# Mutating a nanobody against a GSKIP domain-containing protein

The target was a GSKIP domain-containing protein from Atheliaceae, possibly a single domain of it.

Target sequence: MSVVSPGSPSLYNFDSDELERALEEQSFGISEFELEDSTSSLESSALVTLLEGEVVAISLSSRGYQLIRNPRSSSPRMGKIYEAIESLLQSVSPLYERKRRENLFAQLERWS

Starting nanobody, numbered sequentially along the chain: EVQLVESGGGLVQAGGSLRLSCVASGITIEGNGMAWYRQPPGNERDWVATITKYTYFFADSVKGRFTVSRDNAKNTLYLQMNSLEPEDTATYYCWDPWAWIWGQGTLVTVSS

All structures and mutational effects here were computed, not measured by experiment.

## F57V/W100Y

The starting nanobody was the first template. Its F57 in CDR2 lay against target S31, T49 and G53, and its W100 in CDR3 covered target R69, N70 and P71. The mutant was a poorer predicted binder and was dropped. V57 only grazed target G53, while Y100 kept target R69 and hydrogen-bonded to the target's S73 backbone. Both side chains had shrunk, and the new bond probably did not repay the lost packing.

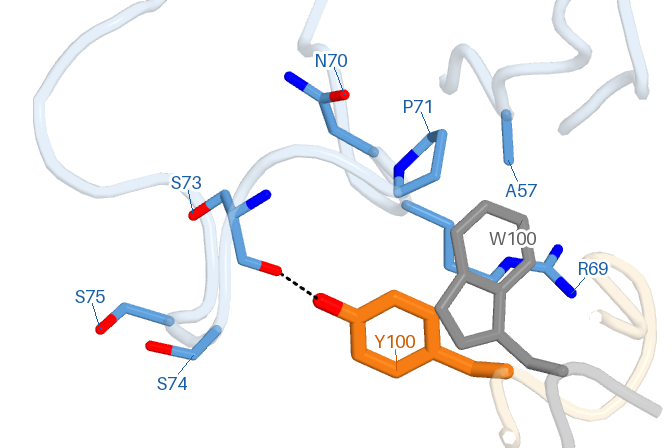
W100Y near target R69, N70, P71 and S73, with the old side chain gray, the new one orange and target residues blue. Each close-up shows one of several predicted models, with close polar atoms joined by dashes; the text follows the consensus of the predictions, so the two can differ.

## T50N/T52V

These CDR2 threonines made hydrogen bonds, T50 to the backbone of target G53 and T52 to target E32. Replacing them was predicted to destabilize the complex greatly, and no reliable binding mode emerged. Valine has threonine's shape without its hydroxyl, so it could not have kept the bond to E32, though either mutation may have been responsible.

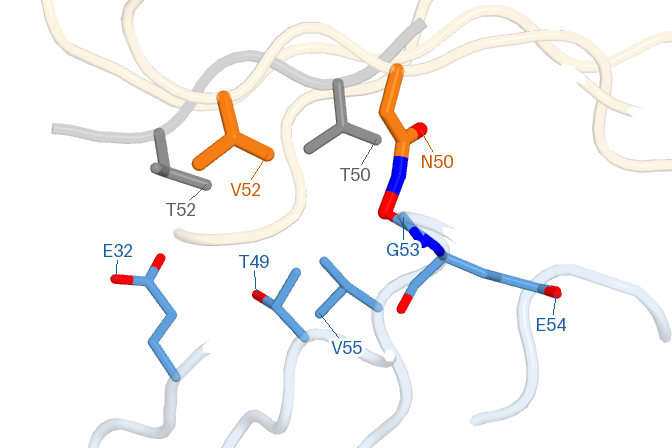
T50N and T52V beside target E32, T49, G53 and V55.

## F57W

This mutation enlarged the binder ring that rested on target S31, T49 and G53. The calculation strongly disfavored it and could not place the nanobody with confidence. The site probably suited a six-membered ring but not the broader indole.

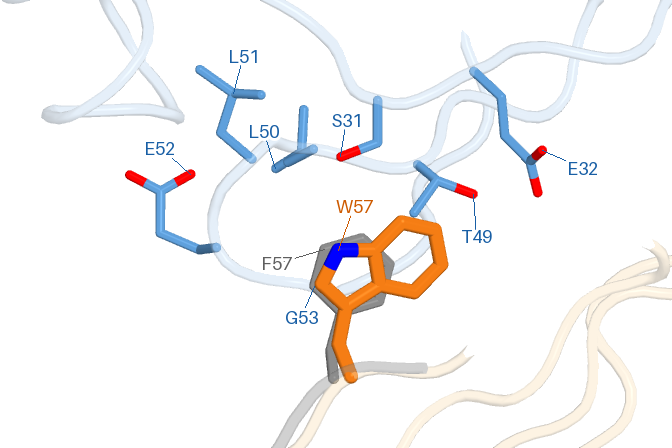
F57W with target S31, E32, T49 and G53.

## T52Y/Y54R/W98F

In CDR2, T52 bonded to target E32 and Y54 brushed it; in CDR3, W98 leaned on target E36 and L47. The mutant was predicted to bind far worse, with no dependable model of the complex. A bulky tyrosine may have been unable to replace threonine's short-range hydrogen bond, but the mutations could not be separated.

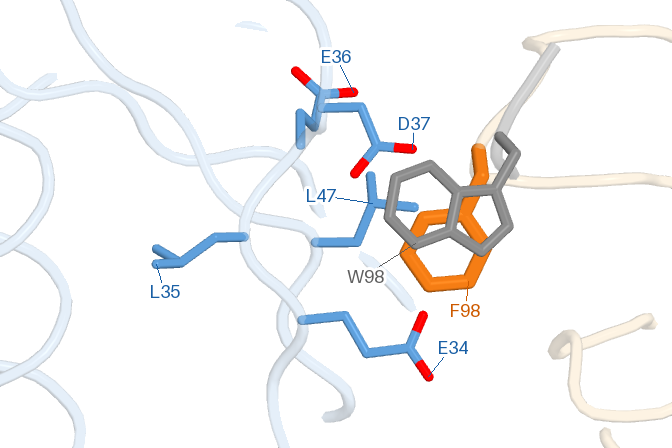
W98F, overlaid on the template's pose, near target E34, E36 and L47.

## K53R/F57Y/W100D

Binder K53 in CDR2 had no consistent partner, F57 sat on target S31, T49 and G53, and W100 spanned target R69 to P71. The combination was predicted to stabilize the complex and became the template. Y57 preserved the ring's packing and added a hydrogen bond to target E32, D100 formed a salt bridge with target R69, and R53 still lacked a regular contact. The added polar pairings were plausible sources of the gain, although neither was tested alone.

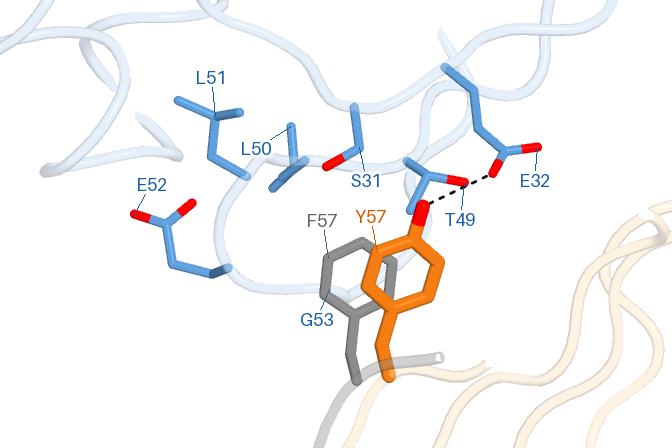
F57Y among target S31, E32, T49 and G53.

## N32W/D100S

Binder N32 in CDR1 just reached target E34, and D100 was paired with target R69. This was a much poorer predicted binder, and its placement was uncertain. Serine removed the charge that complemented R69, and tryptophan may also have crowded the edge of the interface.

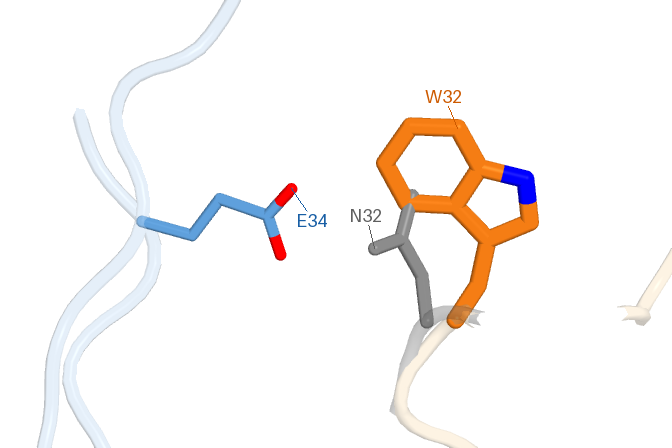
N32W, superimposed on the template's pose, next to target E34.

## Y54R/P97Y

Binder Y54 skimmed target E32. P97 in CDR3 contacted target L47 and V55, and its backbone hydrogen-bonded to target R69. The calculation disfavored the mutant.

Y97 kept proline's contacts and added a bond to the target's V55 backbone, while binder R54 and R53 made salt bridges with target E34 and E36, respectively. However, the nanobody moved, and its T50 and T52 lost their hydrogen bonds to target G53 and E32. The new contacts apparently did not compensate for that displacement.

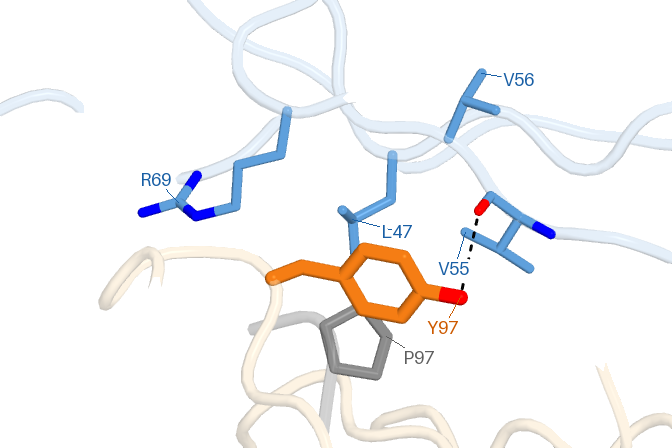
P97Y with target L47, V55, V56 and R69.

## Y57H/P97W

Binder Y57 combined packing on target S31, T49 and G53 with a bond to E32, and P97 touched target L47, V55 and R69. Predicted binding became far worse, and the docking was unresolved. Histidine probably could not reach as far as tyrosine, and tryptophan may have been too large for proline's place.

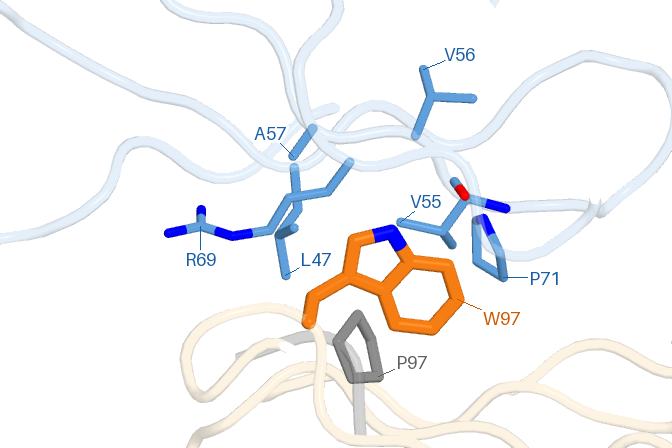
P97W near target L47, V55, R69 and P71.

## W95V/W98R

Both tryptophans belonged to CDR3, with W95 against target V55 and P71, and W98 along target E34, L35, E36 and L47. The pair of mutations was strongly disfavored by the calculation, which found no trustworthy arrangement. Arginine might have complemented the nearby glutamates, but any such benefit was perhaps outweighed by removing W95's nonpolar surface.

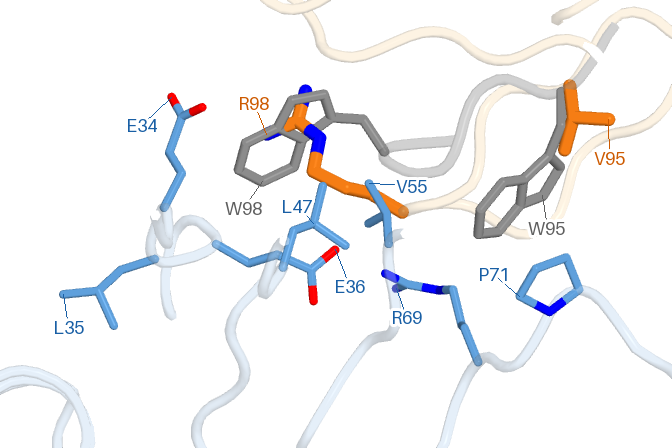
W95V and W98R, laid onto the template's pose, with target E34, E36, L47, V55 and P71.

## T50S/Y57W/W98V

Binder T50 bonded to the target's G53 backbone, Y57 occupied the site by target S31, E32, T49 and G53, and W98 touched target E34 to E36 and L47. The mutant was predicted to bind much worse and had no well-defined position. Tryptophan at binder position 57 had already been damaging alone, so this result said little about the other mutations.

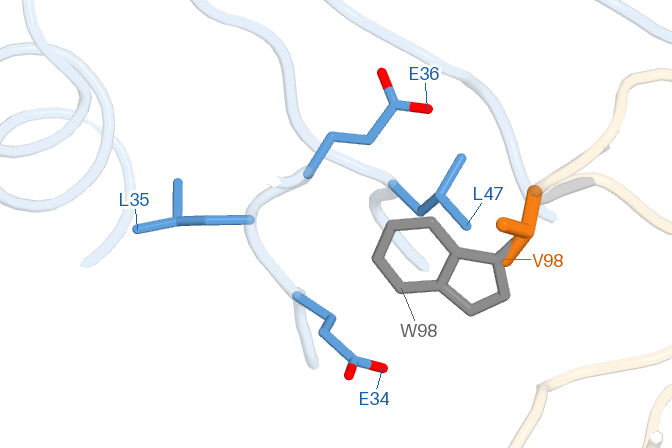
W98V, placed in the template's pose, near target E34, L35, E36 and L47.

## N32H/T50L

Binder N32 lightly touched target E34, and T50 held the target's G53 backbone. These mutations were predicted to destabilize the complex. H32 found no lasting partner, while L50 exchanged the hydrogen bond for packing against target T49 and V55. Binder W47, Y57 and W98 also lost contact with target E52, G53 and E34, respectively. Leucine's nonpolar contacts seemed to preserve a binding mode without fully replacing the threonine.

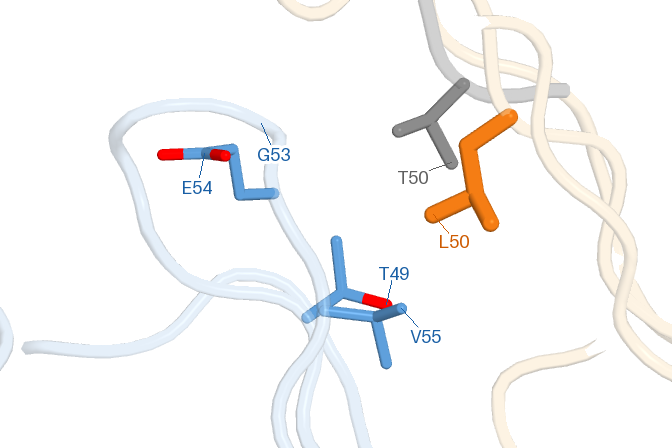
T50L beside target T49, G53, E54 and V55.

## T50A/D100Y

The template's T50 hydrogen-bonded to target G53, and its D100 formed the salt bridge with target R69. The result was a far poorer predicted binder that could not be reliably positioned. Both polar links were necessarily removed, and the small alanine probably offered little packing in return.

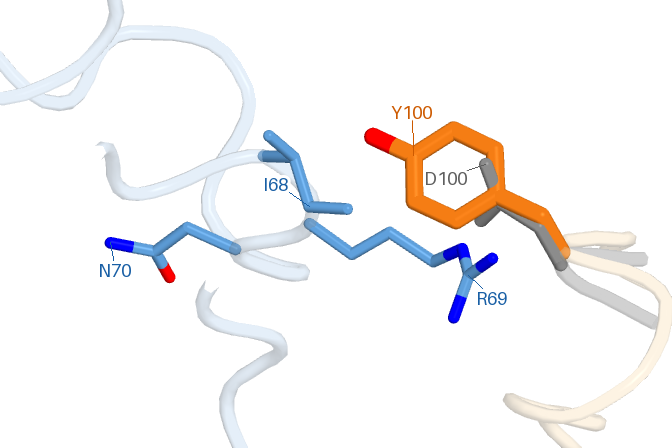
D100Y, overlaid on the template's pose, near target I68, R69 and N70.

## T50D/P97K

Binder T50 faced the target's G53 backbone, and P97 lay on target L47 and V55 with a backbone bond to R69. The calculation heavily disfavored this mutant and gave no credible complex. Aspartate would have brought negative charge near target E54, and lysine a charge onto a nonpolar patch; either could have been costly.

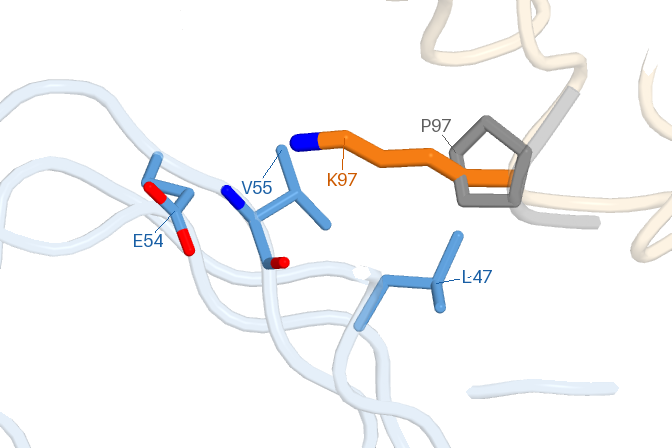
P97K, superimposed on the template's pose, with target L47, E54 and V55.

## W98N

Binder W98 stretched across target E34, L35, E36 and L47. Its replacement with asparagine was predicted to bind better and was carried into the template. N98 made only glancing contact with target E36, L47 and R69, so the contacts did not explain the gain. A small polar side chain may simply have been easier to accommodate beside the glutamates.

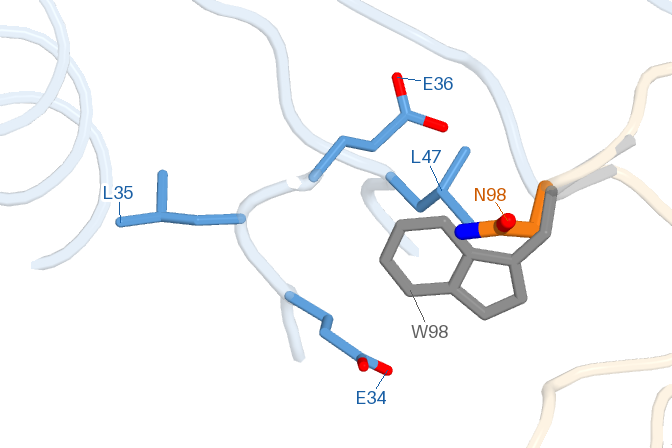
W98N next to target E34, L35, E36 and L47.

## R53N

In the current template, binder R53 formed a salt bridge with target E34. Asparagine here was predicted to destabilize the complex severely, leaving the binding mode undetermined. This single mutation suggested that a long, positive side chain mattered near the acidic surface, even though neither lysine nor arginine had made a persistent contact in earlier templates.

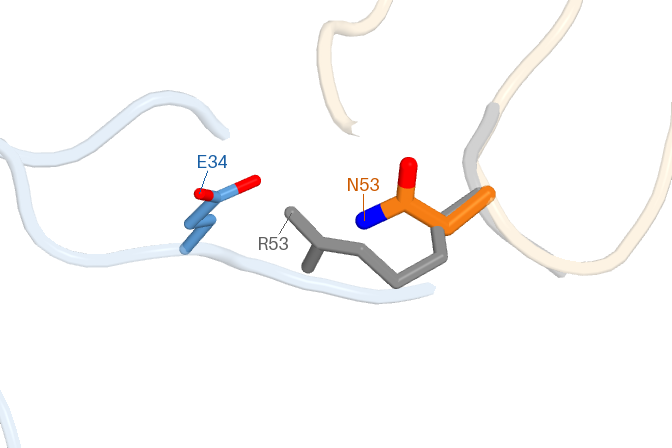
R53N, laid onto the template's pose, near target E34.

## Y54N/Y57W

Binder Y54 was in marginal contact with target E32, whereas Y57 bonded to it and rested on target S31, T49 and G53. Binding was predicted to be far worse, and no convincing orientation was found. This matched the other mutants with tryptophan at binder position 57 and left the effect of Y54N unknown.

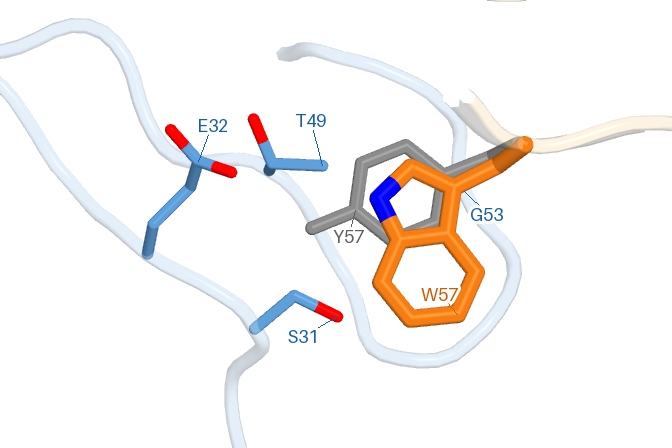
Y57W, placed in the template's pose, with target S31, E32, T49 and G53.

## Y54R/P97V

Binder Y54 grazed target E32, and P97 met target L47 and V55 while its backbone bonded to target R69. The mutant was favored by the calculation and became the template.

R54 lay against target E32, and V97 retained all of proline's contacts. Binder T50 gained contact with target V55, while W95 traded target V55 for R69. Y54R had fared worse alongside P97Y, which suggested that a compact residue fitted position 97 better, although the templates also differed by W98N.

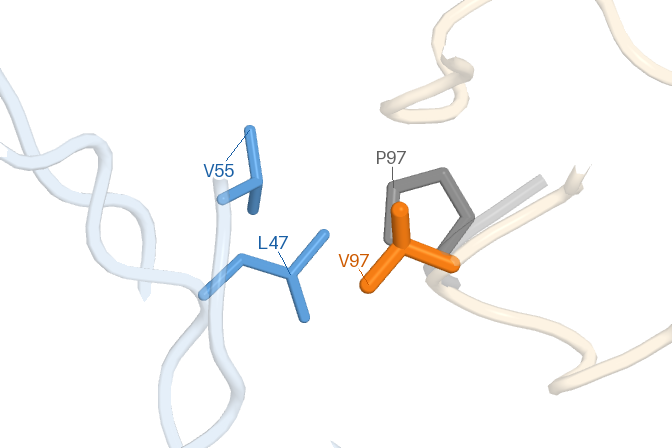
P97V against target L47 and V55.

## G33T/T55N

Binder G33 in CDR1 scarcely reached target L47, and T55 in CDR2 only brushed target E32. This mutant was a better predicted binder, and both mutations were kept. T33 nestled against target V55 and N55 hydrogen-bonded to target E32, while binder R54 lost its packing there. Each new side chain had turned a marginal position into a definite contact, so either or both may have helped.

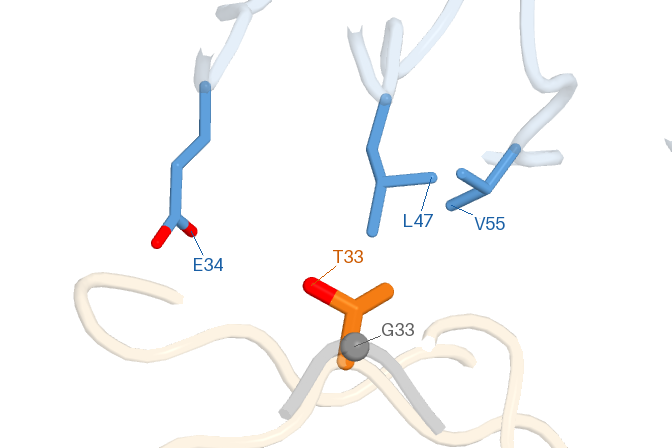
G33T near target E34, L47 and V55.

## The final design

The best design carried G33T/K53R/Y54R/T55N/F57Y/P97V/W98N/W100D. It was predicted to bind far better than the starting nanobody, and its interface was modelled with confidence.

Final sequence: EVQLVESGGGLVQAGGSLRLSCVASGITIEGNTMAWYRQPPGNERDWVATITRRNYYFADSVKGRFTVSRDNAKNTLYLQMNSLEPEDTATYYCWDVNADIWGQGTLVTVSS

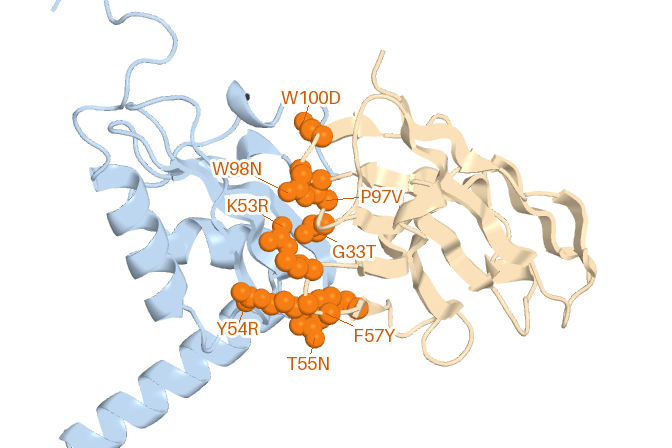
The final complex, with the target pale blue, the nanobody pale orange and side chains that differ from the start as orange spheres.

## What the target wanted from a binder

The predictions favored hydrogen-bond donors and positive charge along the target's acidic strands. Binder T52, N55 and Y57 bonded to target E32, and R53 paired with target E34. Tyrosine suited binder position 57, where its ring also covered target S31, T49 and G53.

Around target L47 and V55, compact side chains were favored: binder T33, V97 and T50, the last also bonding to the target's G53 backbone. Target R69 took a backbone hydrogen bond from binder V97 and contact from D100, whose salt bridge appeared in an earlier template but not in the final model. Binder W95 and framework Y37 and W102 surrounded target P71, while Y37 bonded to target E54 and framework W47 covered target E52 to E54. The framework residues were never mutated, so their importance was inferred from contacts alone.

The clearest changes to avoid were tryptophan at binder position 57 and asparagine in place of R53. Replacing T50, T52, W95 or D100, or putting a bulky or charged residue at position 97, was also disfavored, though only in combination with other mutations. More contact was not always better, since the calculation preferred a small asparagine to a broadly packed tryptophan at binder position 98.